Designing a minibinder around a histidine in a DUF7344 protein

A histidine sits on a helix of our target, amid greasy side chains and arginines, where its ring can serve both as a packing surface and as a hydrogen bond partner. The target is a DUF7344 domain-containing protein from an unclassified Haladaptatus, or possibly one domain of it, and the binder is a 68-residue helical miniprotein.

Target: MSGRYHPSDDDTNQPATTVPHRSDLDIVLRAVNHPYRRHVLRYLESAADPQPVADIAAAVIDAIDQQTYSERQQLAIVLRHRHLPLLTDAELIERTDRDLITATEMTSDAMQLLETARDYFD

Starting binder: SKKELERRAKKAVKLLKEGKLPEDTAEILKELASAEKSEEDLINYLVEAEEDGYGSDMRKIAEAAANN

Backbone model:
């Protein structure tokens, strides 16, 4: 490993970020505790390029119960104001340009955590 | 409690109708209202968003409701 380390007070390598242990775990766990947000992450994990919010909504709407949101435009609004900010605050996604969203290095870690938890409770 | 979250969500919708929200917060809530099938669904969405913990846009709505 070791590009990954505990935070330190003195660091000349300015961009390197590690997940803080306690608050980030709570934030990450809240962020993944919704099926729409998990579908967003799964889609972005498999995407090669940054994705417009409209394309994310189009991919997610097929995976959810369309009784609540039957149009991708409505789902895009819901993702924009509720779900995408929570994922951004958890550092599981980021905006790479105006309306483009990409996964971060933490996305696969969070998805592995979820897979491990499912395996444990099966 | 769910009752308290519902009260705050109803307050935010009331403030929108009365024109008493800050303009940026009002625009967010208007767009969300256009995405929901009814006022009841909008209120449920706001309650669920608050139970999630806040992202920035939901925080703006909750703070406006609490401060009025």

That histidine is the target's H81, and the binder starts with I28, E31, L32, D57 and M58 gathered around it. Each round below mutates the best design so far and is compared with it. Every structure and every effect on binding here is computed, and none is measured.

Round 1. Problem: What happens when the binder takes E31->Q, Y45->L and E48->Q together? Solution: Predicted binding is far weaker, and the starting design stays. Beforehand, E31 hydrogen bonds to target H81, Y45 lies against target V78 and R82, and E48 forms a salt bridge with R82. The variant gives up acidic charges and an aromatic ring and has no reliable pose, so we cannot say which loss matters.

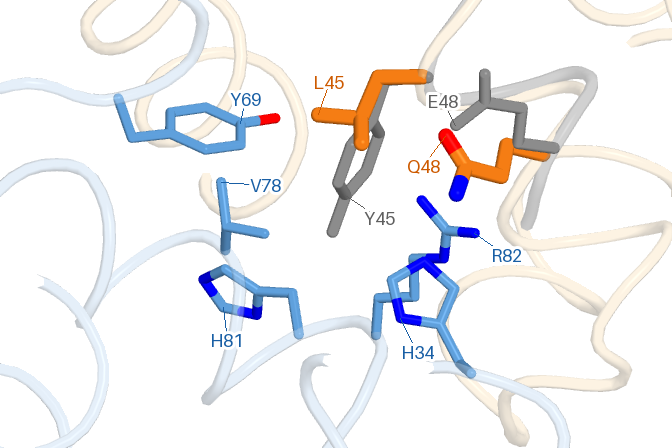
Y45->L and E48->Q overlaid on the earlier pose near target V78, H81 and R82, with old side chains gray, new ones orange and target residues blue. Each close-up shows one of several predicted models, with close polar atoms joined by dashes; the discussion ignores those that don't recur across predictions.

Round 2. Problem: How does L32->M, in the binder's second helix, fare? Solution: It weakens predicted binding and is dropped. Methionine still rests on target H81, but binder M58 leaves that ring, and binder K37 and Y45 lose their hydrogen bonds to the target backbone. Leucine's compact, branched shape may seat its neighbours better.

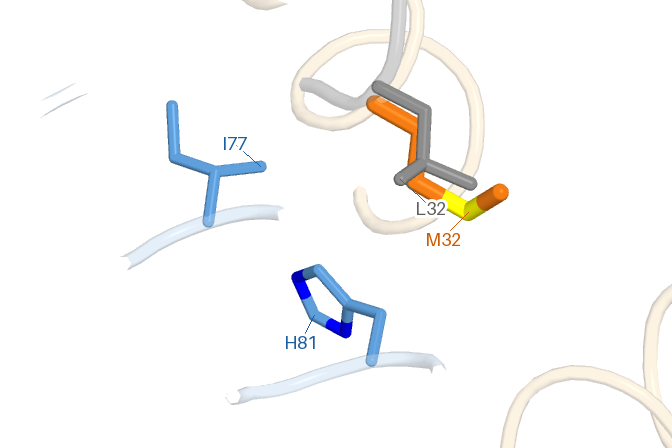
L32->M with target I77 and H81.

Round 3. Problem: And L32->H, at the same position? Solution: Predicted binding is again weaker, so leucine stays. The new ring touches target I77 as well as H81, but binder Y45 loses its hydrogen bond to the V78 backbone, and binder D52 shifts its packing from target L86 to R82. This too suggests that the shape at 32 affects the fit farther away.

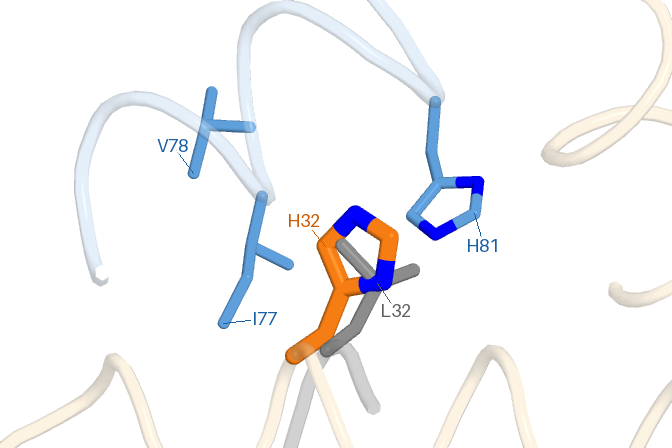
L32->H with target I77, V78 and H81.

Round 4. Problem: What do A35->Y, Y54->F and D57->S do as a set? Solution: They make predicted binding much weaker and are discarded. Binder A35 normally fits against target Q74 and I77, Y54 only grazes target L86 and D89, and D57 hydrogen bonds to target H81. The variant cannot be placed with confidence. Crowding at 35 and a shorter reach at 57 are both plausible causes.

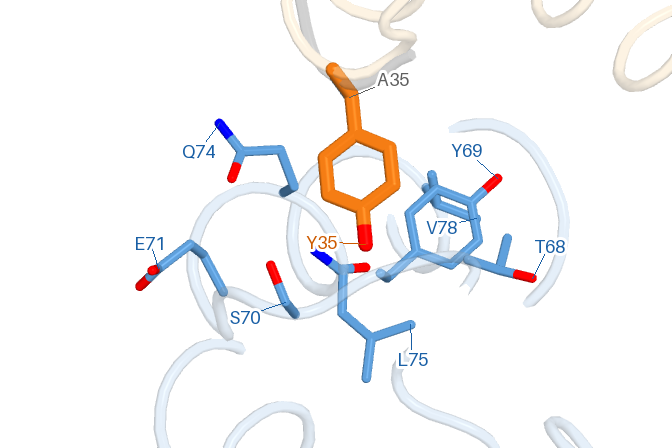
A35->Y overlaid on the earlier pose near target Y69, Q74 and V78.

Round 5. Problem: What about T25->A, E36->Q and A66->E? Solution: Predicted binding is stronger, and all three are carried forward. In the binder's loop, Q36 hydrogen bonds to and lies against target Y69 just as glutamate does, so that contact seems not to need a charge. Positions 25 and 66 make no lasting contact before or after. Binder L32 now reaches target V78, while Y45 loses its hydrogen bond there. These shifts do not clearly explain the gain.

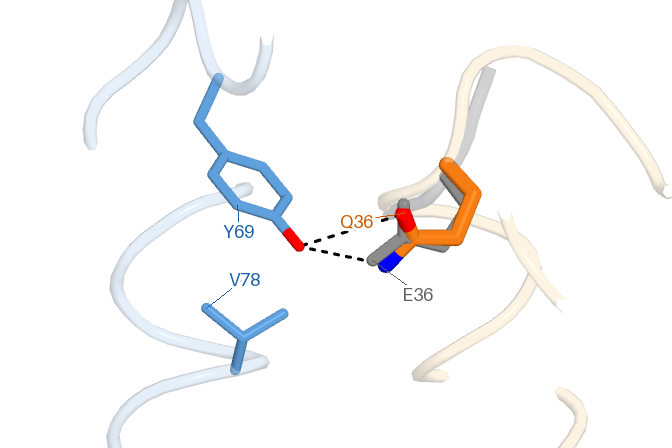
E36->Q with target Y69 and V78.

Round 6. Problem: How does the binder respond to L32->E, L42->F and D52->E? Solution: The set is rejected, with far weaker predicted binding and no dependable pose. L32->E puts a charge where leucine meets target V78 and H81. D52->E lengthens the acid that pairs with target R37 and R82, while L42 has no regular target contact. Any of the three might disturb the fit.

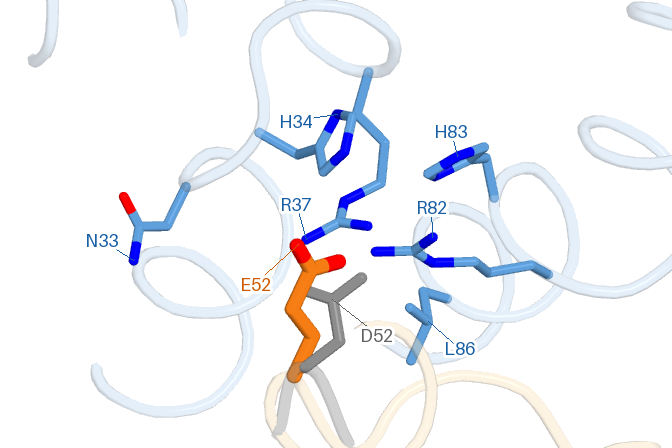
D52->E overlaid on the earlier pose near target R37, R82 and L86.

Round 7. Problem: What follows from S34->D, late in the second helix? Solution: Predicted binding becomes much weaker, so serine stays. S34 only brushes target Q74 and I77, and aspartate makes no persistent contact. Binder L32 also loses target V78, and binder M58 loses target R82. Perhaps a charge is unwelcome beside I77, or aspartate unsettles the helix, but the contacts hardly account for so large an effect.

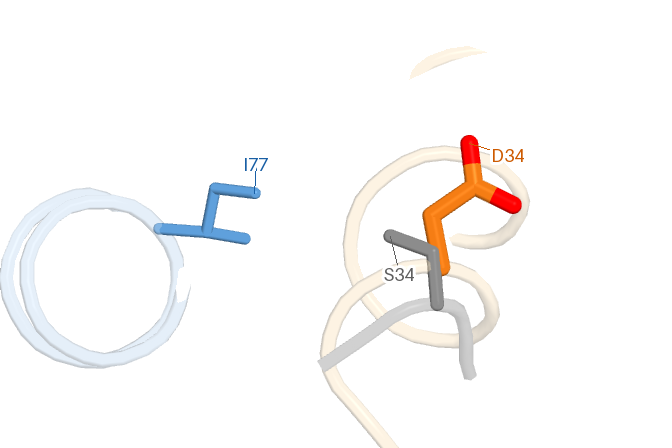
S34->D with target I77.

Round 8. Problem: Where do E48->K, D52->L and R59->K lead? Solution: They lead to far weaker predicted binding, and none is kept. Binder E48 and D52 both form salt bridges with target R82, and D52 also pairs with R37, whereas binder R59 merely skims target D89. Stripping both acids from this basic patch may be why no convincing pose emerges, though the mutations are not separated here.

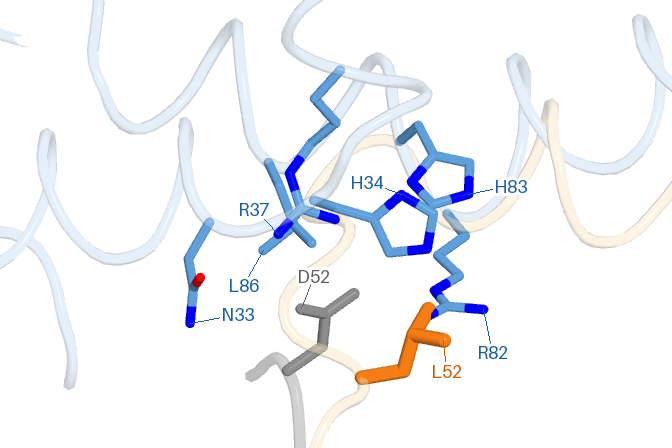
D52->L overlaid on the earlier pose near target R37, R82 and L86.

Round 9. Problem: What does D52->R, in the third helix, do alone? Solution: Predicted binding is far weaker, and aspartate stays. D52 bridges target R37 and R82 and leans on L86, while the arginine variant finds no trustworthy pose. A long, positive side chain probably both breaks the salt bridges and repels their arginines.

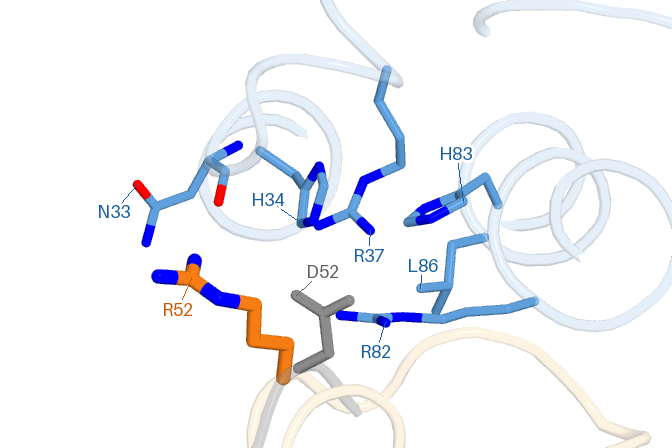
D52->R overlaid on the earlier pose near target R37, R82 and L86.

Round 10. Problem: What is the effect of E31->Y, in the second helix? Solution: The model predicts much weaker binding, and the mutation is dropped. Glutamate lays its stem along target I77 and offers its carboxylate to H81. Tyrosine can hydrogen bond too, but its rigid, neutral ring probably cannot reproduce that arrangement, and the pose becomes uncertain.

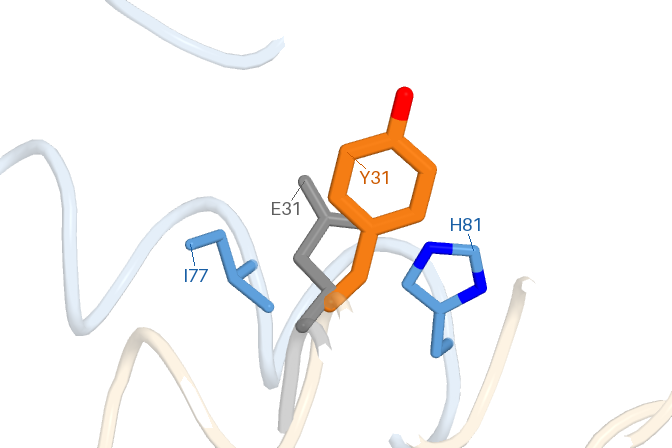
E31->Y with target I77 and H81.

Round 11. Problem: How do E48->D, D52->M and D57->A work out together? Solution: Predicted binding turns far weaker, so the design is unchanged. The acid facing target R82 from position 48 is shortened, D52's charge beside R37 and R82 is removed, and alanine cannot make D57's hydrogen bond to target H81. With no secure pose, the blame cannot be divided.

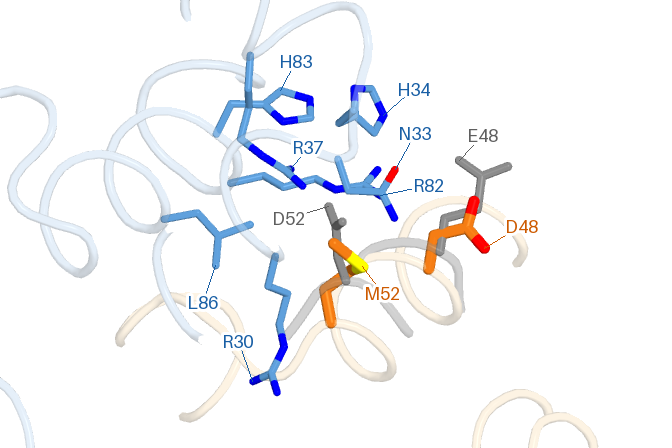
D52->M and E48->D with target R30, R37, R82 and L86.

Round 12. Problem: What does E48->K do by itself? Solution: It gives stronger predicted binding and joins the best design so far. The salt bridge to target R82 disappears, and lysine scarcely touches that residue. Instead, binder Y45 hydrogen bonds to R82 and binder D52 packs against it, although binder Q36 and K37 lose their hydrogen bonds to target Y69 and Q67. R82 may settle better among its other partners. This points to D52->L, or its combination with the others, as the likely trouble in round 8.

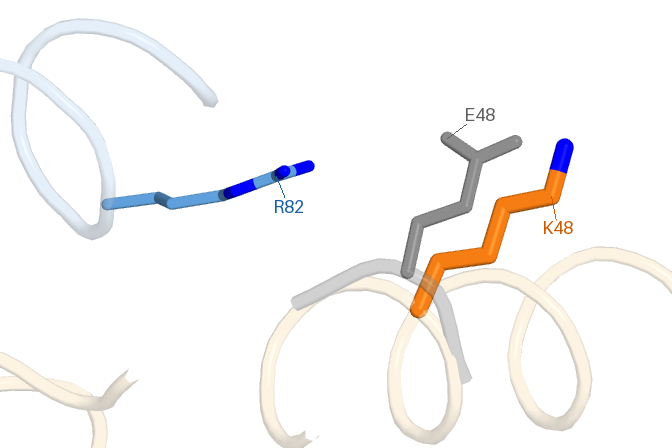
E48->K with target R82.

Round 13. Problem: How does the second helix take E31->R? Solution: Predicted binding is much weaker, and glutamate stays. E31 hydrogen bonds to target H81, whereas the arginine variant has no well-defined pose. Replacing an acceptor with a positive donor probably suits neither H81 nor the neighbouring target R80.

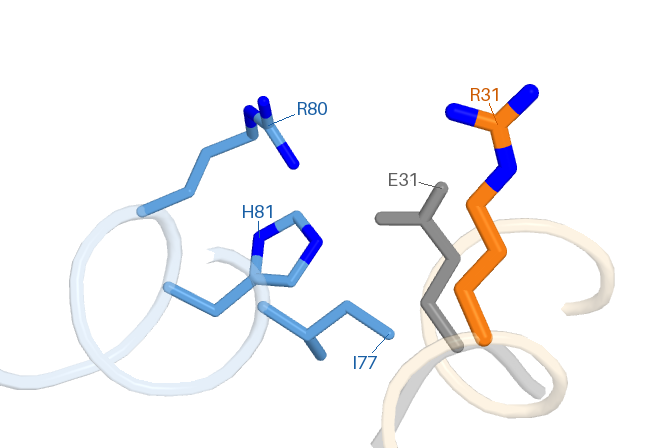
E31->R overlaid on the earlier pose near target I77, R80 and H81.

Round 14. Problem: What comes of I28->A, L32->A and K48->N? Solution: Far weaker predicted binding rules out the set. Binder I28 and L32 cover target H81, with L32 also meeting V78, while K48 is marginal to the interface. The alanines remove much of that hydrophobic cover, a likely but unproven reason why the binder no longer docks convincingly.

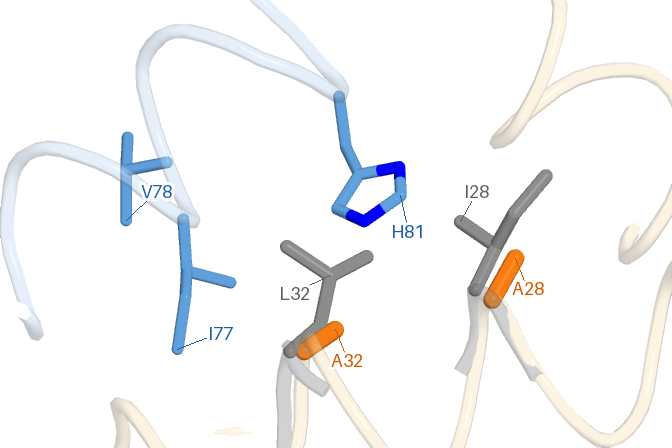
L32->A and I28->A with target I77, V78 and H81.

Round 15. Problem: What about a small polar residue, with E31->S? Solution: Predicted binding is far weaker, with no reliable pose, and E31 is retained. Serine is probably too short to take over the hydrogen bond to target H81. Since tyrosine, arginine and serine each give this result alone, the position seems to need glutamate's reach, its charge, or both.

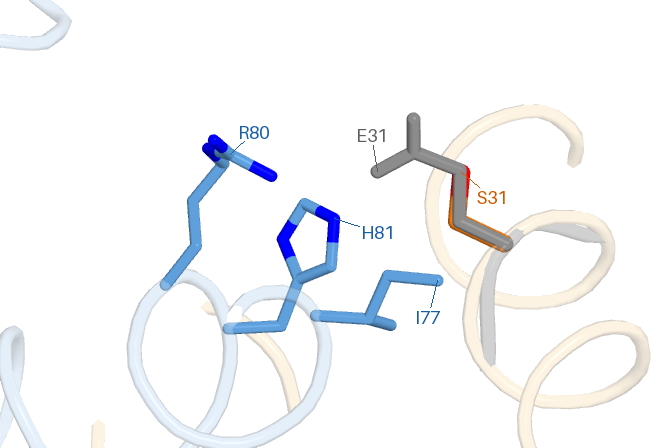
E31->S overlaid on the earlier pose near target I77, R80 and H81.

Round 16. Problem: What happens with L5->K, Y45->F and S56->T? Solution: Predicted binding grows stronger, and all three are kept. Binder F45 still lies on target V78 and R82, without tyrosine's hydrogen bond to R82, so the hydroxyl appears dispensable. Position 5 stays off the interface, and T56 lightly touches target P85 but no longer D89. Binder Q36 and K37 regain their hydrogen bonds, while D52 packs less against R82. No single mutation can claim the gain.

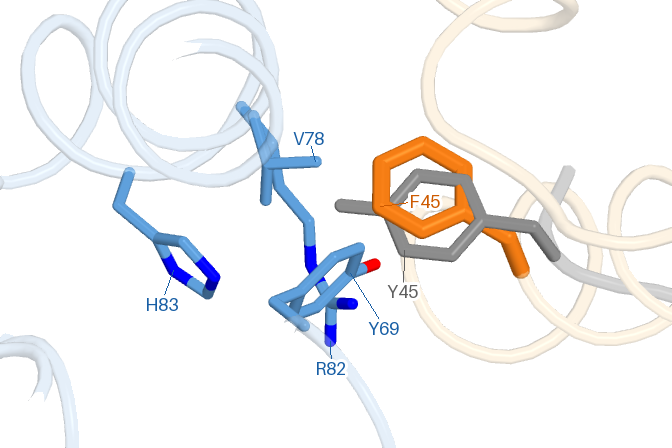
Y45->F with target Y69, V78 and R82.

Round 17. Problem: How do E31->I, F45->Y and D52->Q fare? Solution: Predicted binding is much weaker, and they are set aside. Isoleucine cannot hydrogen bond to target H81, and glutamine cannot form salt bridges with target R37 and R82. Tyrosine at 45 fits against target V78 and R82 in earlier designs, so the lost acids are the likelier reason that no clear pose is found.

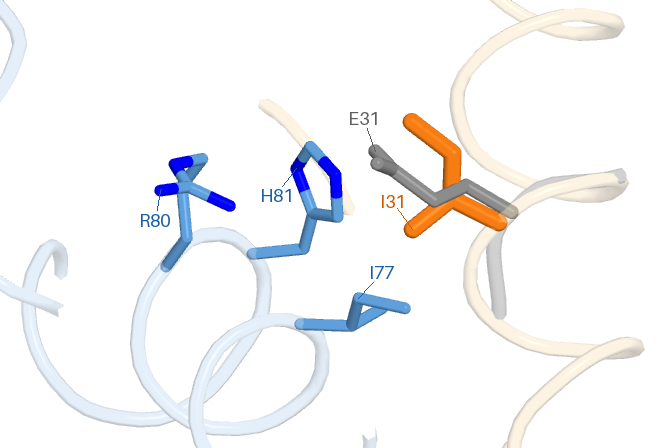
E31->I overlaid on the earlier pose near target I77, R80 and H81.

The best design overall comes from round 16 and carries L5->K, T25->A, E36->Q, Y45->F, E48->K, S56->T and A66->E. Its interface is modelled with confidence, and its predicted binding is far stronger than that of the start.

Final binder: SKKEKERRAKKAVKLLKEGKLPEDAAEILKELASAQKSEEDLINFLVKAEEDGYGTDMRKIAEAAENN

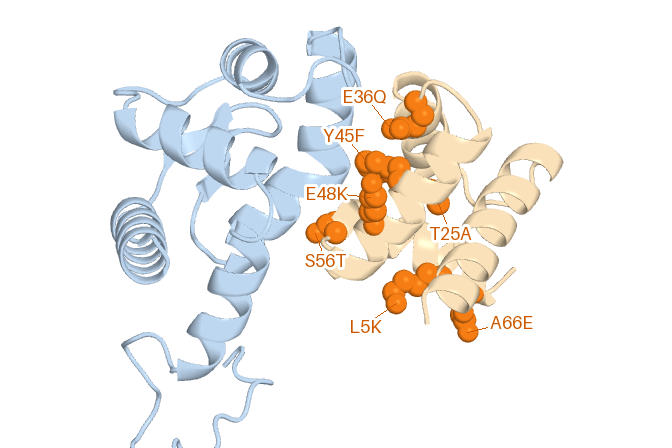
The final complex, with the target pale blue, the binder pale orange and the side chains that differ from the start shown as orange spheres.

So what does this target want? Around its H81, the predictions favor hydrophobic cover from binder I28, L32 and M58, with hydrogen bonds from E31 and D57. Glutamate at 31 and leucine at 32 outperform every single replacement tried, while the case for I28, M58 and D57 rests on contacts or combined mutations. At the target's R37 and R82, they favor aspartate at binder 52, with an aromatic ring at 45 lying across target V78 and R82 and a small A49 alongside. At the edge, binder A35 fits against target Q74 and I77, and Q36 and K37 hydrogen bond to target Y69 and the Q67 backbone.

The predictions argue against losing the acids at binder 31 and 52, placing aspartate at 34 and, less certainly, shrinking 28 and 32 or enlarging 35. They do not reward every salt bridge: at binder 48, lysine is favored over a glutamate that pairs with target R82.